Interviewer: The site's most distinctive residue is a helical phenylalanine, with several binder side chains gathered around it. The target is a DUF2867 domain-containing protein from Dysgonomonas, possibly just one domain of it, and the design is a minibinder of 82 residues.

Target: MKIIQTPIPDDSLIRNYFPADYSDSFQCTFESDKDITPDDLLVAFWTKSPEWIGALFKIRNNLVKLVGLKGDKTDSQEIEDCIRNNIDTDLFKVVLKSENETIIRLSDKHLDAYLSAYIKNSGKEKTVSLITTVQMHNLLGHIYFYSICPFHKIVVKGMIKHTINQIR

Starting binder: DTRSTLETMLRSLEFLLRYLESGRSGLSSSDRRAMIRIIRGMMSRARRMLDEVDRNGRVDNEDEYYELAAEMMLLIYFVLQV

Predicted complex (target, then binder):
């Protein structure tokens, strides 16, 4: 399985959220007889690899507790309901859907991040792109994102690889 | 590549460690010590993976590598709040 960085597809609706301070697109092509939707990709990204996703939530909750903030729990059913039924969660919100794409937004006071699960079907050949844009609202947003950018790329590639292994 | 990313993780963790040890953060002494322990644990894991890459050309467990990358994103987020 080969994951490559590509230009953002010209027809991606994530372009509705331009201009962006940062953007990228990572693509993988594979064969499947299944009818795979963008929602299927996002649900699998967030729910079908619970070990490292669960560790991410555990670390977030521990850090929130350390600084004296109340931690919240989000389970896999709540995430699936958010993606499939547009029910908002603490983590993200679905902002746009099309036949080929589902886009979620993660926001705080420092930045808005958009993540698109984009899929093109050509018979059995599926081409999946995971597309990210970031709008940075202030200096801390810029410092944060450019500090974590290499790690973001690793996480996205890991999400694509895992999801495709789960659904093909 | 995996080697250069692990080196970046170590440099970032070393920077954050020095920042916390300097006492310039807004954390209490007990919270600061707890965060330093988290950082040192992450450094140990990154060093082990770097040794694996040097010996074998890759990390032994890719899921652990993805997890460490995700932990870096969260750690940097919270340290920048303080």
């Amino acid at each position: 399985m080969k994951i490559i960085q590509t230009p953002i597809p010209d027809d991606s609706l994530i372009r509705n959220y331009f201009p962006a301070d940062y953007s990228d697109s990572f693509q993988c092509t594979f064969e499947s007889d299944k009818d795979i939707t963008p929602d299927d990709l996002l649900v699998a990204f967030w729910t079908k690899s619970p070990e490292w996703i669960g560790a991410l939530f555990k670390i977030r909750n521990n850090l929130v507790k350390l600084v004296g903030l109340k931690g919240d729990k989000t389970d896999s059913q709540e995430i699936e309901d958010c993606i499939r039924n547009n029910i908002d969660t603490d983590l993200f919100k679905v902002v746009l859907k099309s036949e080929n794409e589902t886009i979620i937004r993660l926001s705080d006071k420092h930045l808005d991040a958009y993540l698109s699960a984009y899929i093109k079907n050509s018979g059995k050949e599926k081409t999946v792109s995971l597309i990210t844009t970031v709008q940075m609202h202030n200096l801390l947003g810029h410092i944060y994102f450019y500090s974590i950018c290499p790690f973001h790329k690793i996480v996205v590639k890991g999400m694509i690889k895992h999801t495709i292994n789960q659904i093909r | 590549d995996t080697r250069s990313t692990l080196e970046t993780m170590l440099r970032s963790l070393e920077f954050l460690l020095r920042y916390l040890e300097s006492g310039r953060s807004g954390l209490s002494s007990s919270d600061r010590r707890a965060m330093i322990r988290i950082i040192r644990g992450m450094m140990s894991r990154a060093r082990r993976m770097l040794d694996e890459v040097d010996r074998n050309g890759r990390v032994d467990n890719e899921d652990e590598y993805y997890e460490l990358a995700a932990e870096m994103m969260l750690l940097i987020y919270f340290v920048l709040q303080v």

How do they fit together?

Designer: Every structure and outcome here is a computed prediction, with no experimental measurement behind it. That phenylalanine is the target's Phe151, approached by the binder's first and third helices. The third lies across a largely hydrophobic surface, with target residues Trp52 to Val67 on one side and Tyr144 to Lys161 on the other. The second helix touches the target's Leu66.

Interviewer: The first trial is Tyr66→Gln/Met72→Trp/Met73→Leu, all in the third helix. What happens?

Designer: The calculation strongly disfavors it and finds no reliable binding pose. Originally, Tyr66 rests on the target's Ile154 and Gly158, and Met72 on Phe151. Met73 nestles among the target's Ile148, Phe151, His152 and Val155, with a backbone hydrogen bond to Tyr144. Bulky tryptophan or branched leucine may fit poorly where flexible methionines sat.

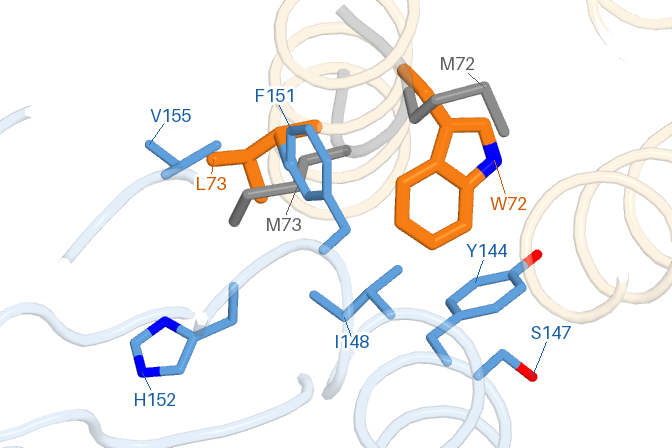
Binder Met73→Leu and Met72→Trp near target Ile148, Phe151 and Val155, with old side chains gray, new ones orange and target residues blue. Only one of the repeated predictions is pictured each time, with dashes for its possible hydrogen bonds; the text goes by what most predictions agree on, which may be fewer bonds.

Interviewer: What about Glu71→Val/Met73→Phe/Leu80→Met, along the same helix?

Designer: This is also heavily disfavored, leaving no trustworthy complex. Glu71 had touched the target's Ile59, and Leu80 its Ile143 and Tyr144. A rigid ring may not fit the recess around Met73, though the other substitutions could contribute.

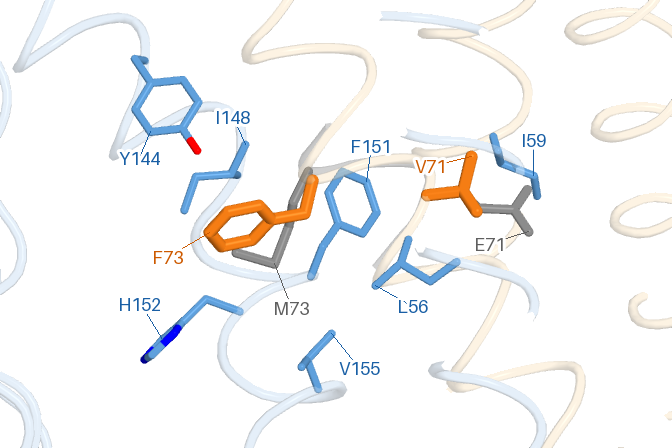
Binder Met73→Phe and Glu71→Val with target Ile59, Ile148, Phe151 and Val155.

Interviewer: And Ala69→Glu/Glu71→Tyr/Phe78→Leu?

Designer: It is sharply disfavored, and the model cannot place the binder with confidence. Ala69 normally sits against the target's Phe151 and Ile154, while Phe78 covers its Arg60, Leu63 and Val64. A charge at position 69 could be costly against that nonpolar surface, but its effect is not isolated.

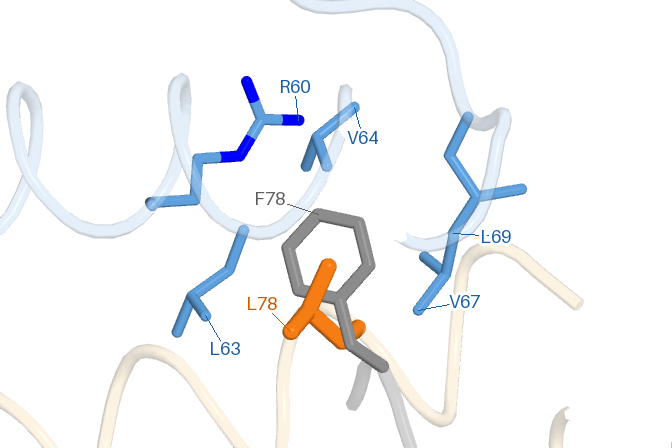
Binder Phe78→Leu with target Arg60, Leu63, Val64 and Val67.

Interviewer: How does Tyr66→Glu fare alone?

Designer: The calculation is indifferent. Glutamate keeps the contacts with the target's Ile154 and Gly158, adding a salt bridge to Lys161 and a hydrogen bond to His162. The binder's Asp63 also pairs with that lysine, but Glu62 lets go and some packing farther along the helix is lost. Gains and losses may cancel, and the starting design remains the current lead.

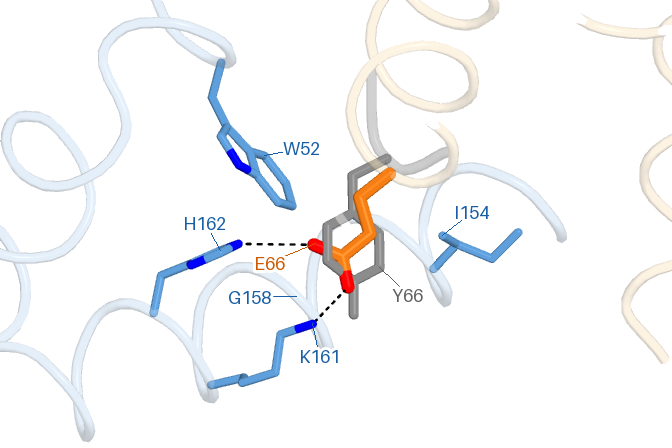
Binder Tyr66→Glu with target Ile154, Gly158, Lys161 and His162.

Interviewer: Next is Asp31→Gly, in the second helix.

Designer: That is favored by the calculation and becomes the current lead. Aspartate lay against the target's Leu66, which glycine hardly reaches, and the binder's Leu74 loses touch with the target's Ile59. Added packing cannot explain the gain. My inference is that it helps to remove a charge from beside a leucine.

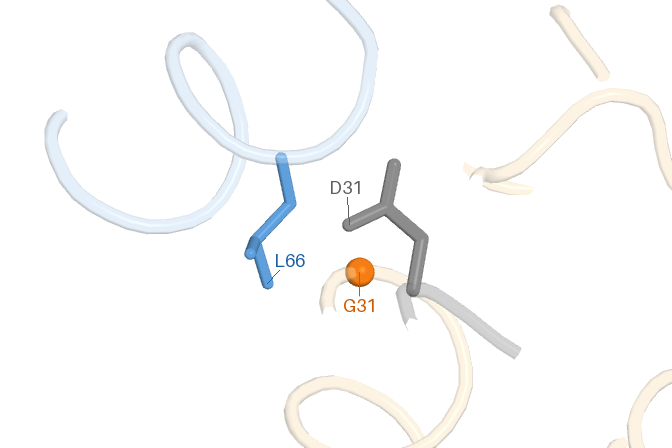
Binder Asp31→Gly beside target Leu66.

Interviewer: What does Tyr77→Phe do in the third helix?

Designer: The calculation disfavors it. The ring still lies against the target's Asp108 and Tyr144, but without its hydroxyl it cannot hydrogen-bond to Asp108. Some packing shifts elsewhere too, yet the likeliest cost is leaving that carboxylate beside a nonpolar ring with no partner.

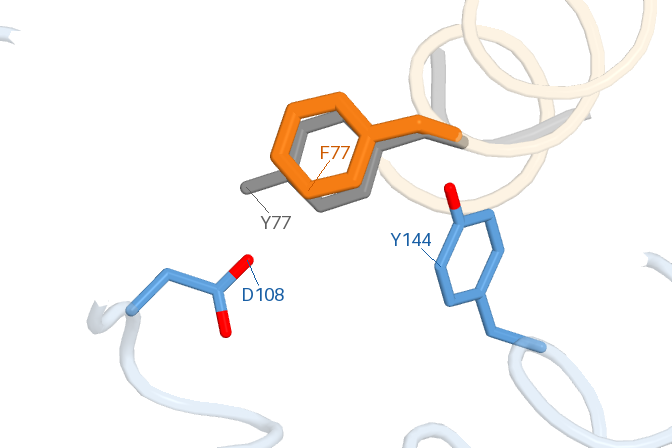
Binder Tyr77→Phe with target Asp108 and Tyr144.

Interviewer: Then Leu27→Met/Met72→Glu/Tyr77→Leu?

Designer: It is strongly disfavored, with no dependable pose. Leu27, in a binder loop, had touched the target's Val67. Leucine at 77 cannot hydrogen-bond to the target's Asp108, and glutamate at 72 would bring charge toward Phe151. Either could hurt.

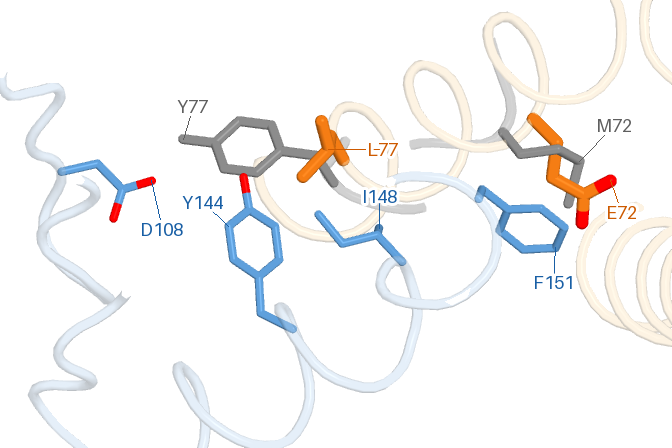
Binder Tyr77→Leu and Met72→Glu with target Asp108, Tyr144 and Phe151.

Interviewer: How about Met35→Leu/Tyr66→Met/Met73→Gln?

Designer: The calculation disfavors this by a wide margin. In the second helix, Met35 lay on the target's Leu63 and Leu66, whereas leucine only grazes Leu63. Methionine at 66 keeps the tyrosine's partners. Gln73 hydrogen-bonds to the backbone of the target's His152, but loses Val155 and the bond to Tyr144. A polar amide may suit this greasy recess poorly, although the binder's Glu62 also loses its salt bridge.

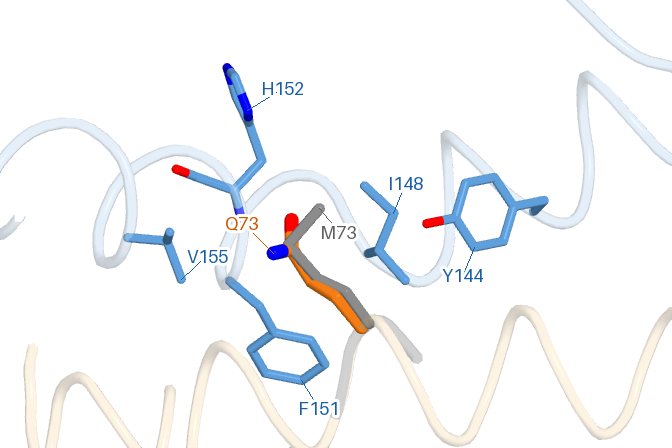
Binder Met73→Gln with target Tyr144, Ile148, Phe151, His152 and Val155.

Interviewer: What comes of Glu62→Arg/Glu67→Asp/Leu74→Ile, in the third helix?

Designer: The combination is disfavored. Arginine gives up the salt bridge to the target's Lys161 and finds no stable replacement. Asp67 trades the target's Ala55 for Glu51 and hydrogen-bonds to the Trp52 backbone, while Ile74 shifts from Arg60 to Leu56 and Ile59. The binder's Asp63 also ends up near the target's Glu51, so unfavorable charge pairing is a plausible cause.

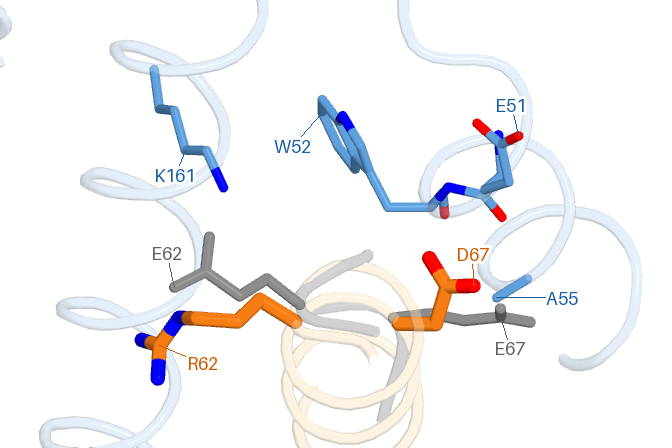
Binder Glu67→Asp and Glu62→Arg with target Glu51, Trp52, Ala55 and Lys161.

Interviewer: And Thr5→Ile/Ile76→Val/Phe78→Val?

Designer: The prediction is essentially unchanged. In the first helix, Ile5 keeps threonine's contacts with the target's Phe151 and Ile154. Val76 loses Phe151, while Val78 retains the target's Leu63 and Val67 but releases Arg60 and Val64. The binder's Ile38 now reaches Leu63 as well. The large ring at 78 seems dispensable in this combination.

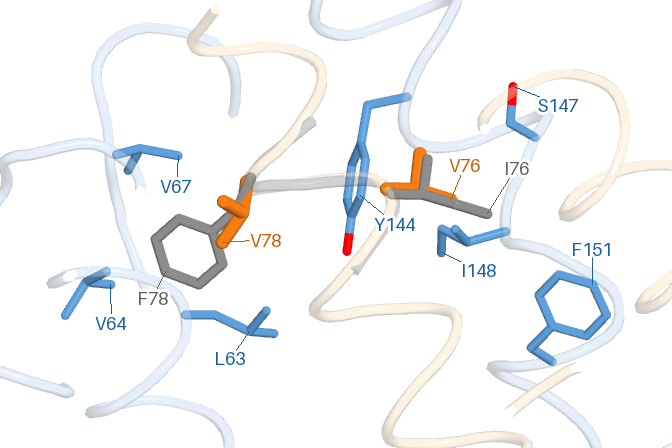
Binder Phe78→Val and Ile76→Val with target Leu63, Val67, Tyr144 and Phe151.

Interviewer: What of Met9→Gly/Leu27→Ala/Glu67→Phe?

Designer: It is neither favored nor disfavored. Shrinking the first helix's Met9 nearly removes its contact with the target's Phe151, and Ala27 no longer holds the target's Val67. Phe67 extends glutamate's contacts with the target's Trp52 and Ala55 to Leu56 and Ile59. That extra hydrophobic coverage may offset the losses.

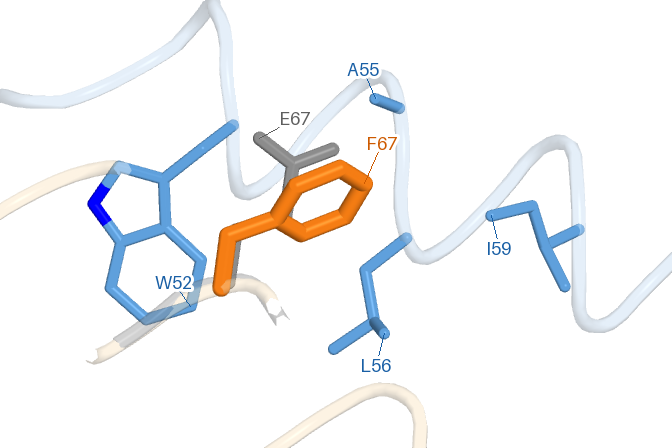
Binder Glu67→Phe with target Trp52, Ala55, Leu56 and Ile59.

Interviewer: Now Tyr66→Lys/Met73→Val/Leu75→Arg, all in the third helix.

Designer: This is heavily disfavored by the calculation, and no convincing complex forms. Valine may be too short for the recess Met73 fills. Lysine would bring positive charge near the target's Lys161, and arginine replaces a leucine that just brushed its Leu63. Their effects cannot be separated.

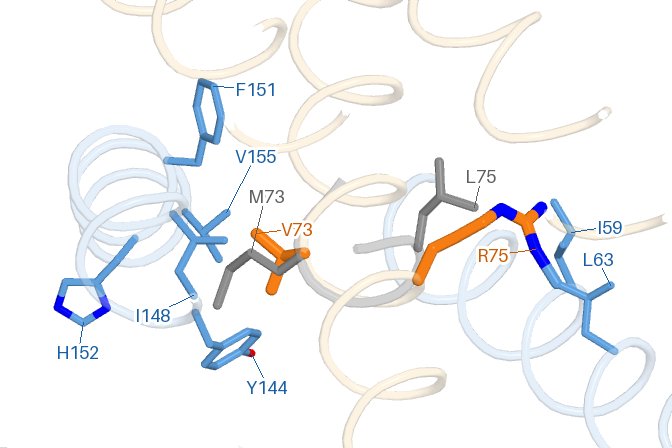
Binder Met73→Val and Leu75→Arg with target Leu63, Ile148, Phe151 and Val155.

Interviewer: How does Glu67→Gln/Ala70→Gly/Phe78→Val come out?

Designer: The calculation favors it, so all three join Gly31 in the current lead. Gln67 keeps the target's Trp52 and exchanges Ala55 for Leu56. Gly70 largely withdraws from Leu56, which the binder's Glu71 now touches. Val78 again keeps the target's Leu63 and Val67. Less charge and bulk may let the helix settle against this hydrophobic face, but no single substitution can take the credit.

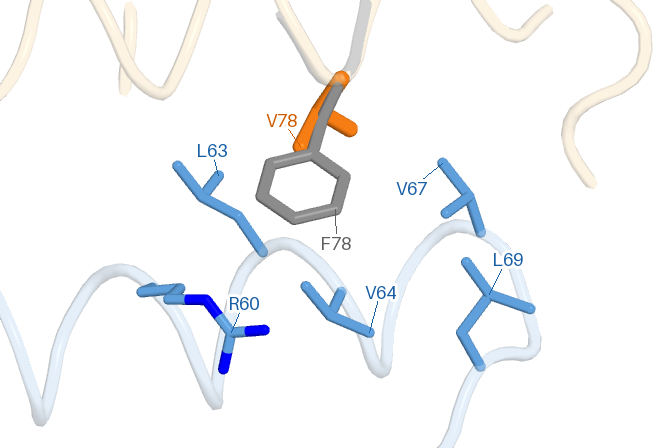
Binder Phe78→Val with target Arg60, Leu63, Val64 and Val67.

Interviewer: What about Ala69→Asn alone?

Designer: It makes no appreciable difference to the calculation. Asparagine touches the target's Phe151 and Ile154 as alanine does, and the binder's Leu80 picks up the target's Ile143. There seems to be room for a small neutral polar group, but alanine stays.

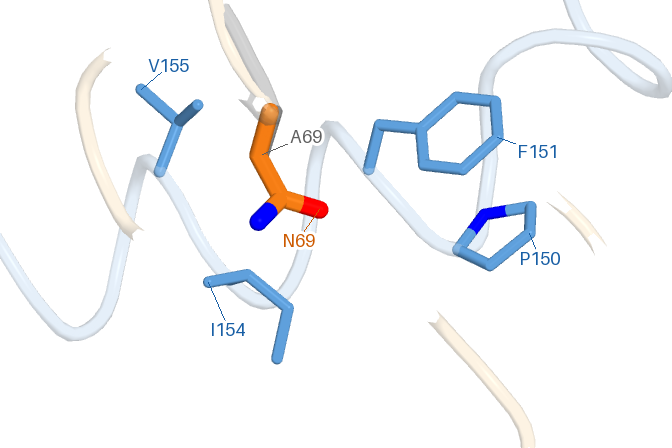
Binder Ala69→Asn with target Pro150, Phe151, Ile154 and Val155.

Interviewer: And Met9→Trp/Tyr77→Met/Val78→Met?

Designer: The calculation strongly disfavors that set and yields no credible pose. Methionine at 77 lacks the hydroxyl that bonds to the target's Asp108. Tryptophan might also crowd the target's Phe151, and the effect of lengthening Val78 beside its Leu63 and Val67 is unresolved.

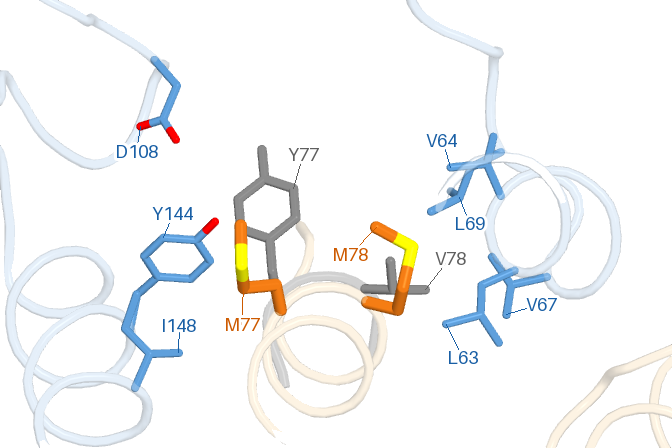
Binder Val78→Met and Tyr77→Met with target Leu63, Val67, Asp108 and Tyr144.

Interviewer: What happens with Ala69→Leu/Ile76→Tyr/Val82→Ile?

Designer: It is sharply disfavored. Leu69 adds the target's Val155 to its contacts, Tyr76 swaps Phe151 for Ser147, and Ile82, at the binder's tail, stays on the target's Val67. The binder's Glu62 loses its salt bridge, and Tyr65 leaves the target's Ile154. The larger side chains may be levering the helix out of position.

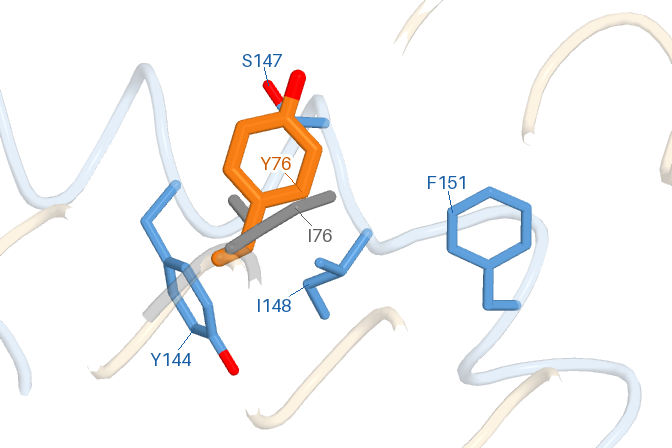
Binder Ile76→Tyr with target Tyr144, Ser147, Ile148 and Phe151.

Interviewer: How does Tyr66→Glu do on the current lead?

Designer: Once more the calculation has no preference. Glutamate keeps tyrosine's packing, hydrogen-bonds to the target's Trp52 and His162, and pairs with Lys161. The binder's Glu62 again loses that lysine, so one salt bridge appears simply to replace another. Tyrosine is retained.

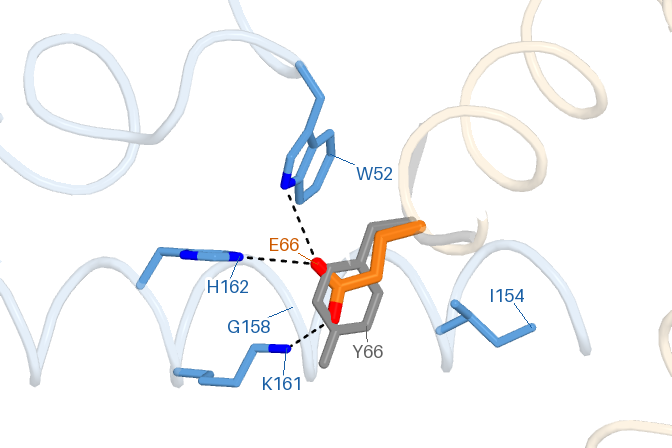
Binder Tyr66→Glu with target Trp52, Ile154, Lys161 and His162.

Interviewer: And Ala69→Met?

Designer: That substitution is disfavored. Methionine still touches the target's Phe151 and Ile154, but the neighboring binder residue Met73 loses its backbone hydrogen bond to the target's Tyr144. A long side chain may displace the helix here, which fits the tolerance for asparagine and the poor results of the combinations containing leucine or glutamate.

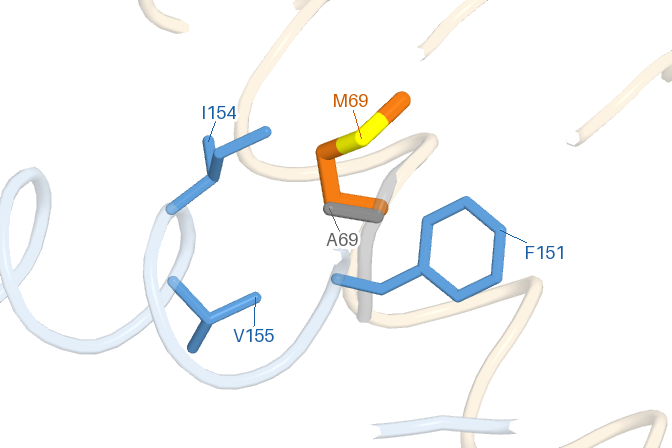
Binder Ala69→Met with target Phe151, Ile154 and Val155.

Interviewer: Which design comes out best overall?

Designer: The one carrying Asp31→Gly/Glu67→Gln/Ala70→Gly/Phe78→Val. The calculation strongly favors it over the start and models its interface with confidence.

Final binder: DTRSTLETMLRSLEFLLRYLESGRSGLSSSGRRAMIRIIRGMMSRARRMLDEVDRNGRVDNEDEYYQLAGEMMLLIYVVLQV

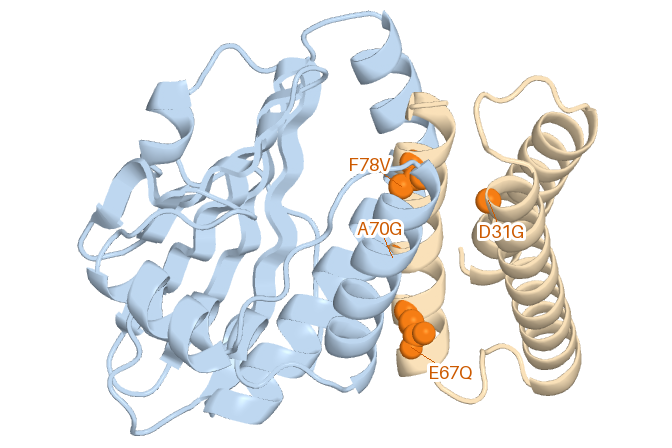
The final complex, with the target pale blue, the binder pale orange and side chains that differ from the start shown as orange spheres.

Interviewer: So what does this target want from a binder?

Designer: The predictions favor a closely seated, largely hydrophobic third helix. Binder Met73 fills the recess beside the target's Phe151, flanked by Met72 and Ile76. Every trial replacing Met73 is strongly disfavored, though each includes other substitutions. The clearest polar preference is for binder Tyr77, whose hydroxyl meets the target's Asp108. Binder position 69 does best small and uncharged, and an acidic side chain at 62 or 66 can pair with the target's Lys161.

Facing the target's stretch from Trp52 to Val67, the predictions favor glycine at binder position 31 and, as a group, glutamine at 67, glycine at 70 and valine at 78. They argue against long side chains at 69, losing the hydroxyl at 77 and, more tentatively, adding charge against hydrophobic patches or placing like charges together.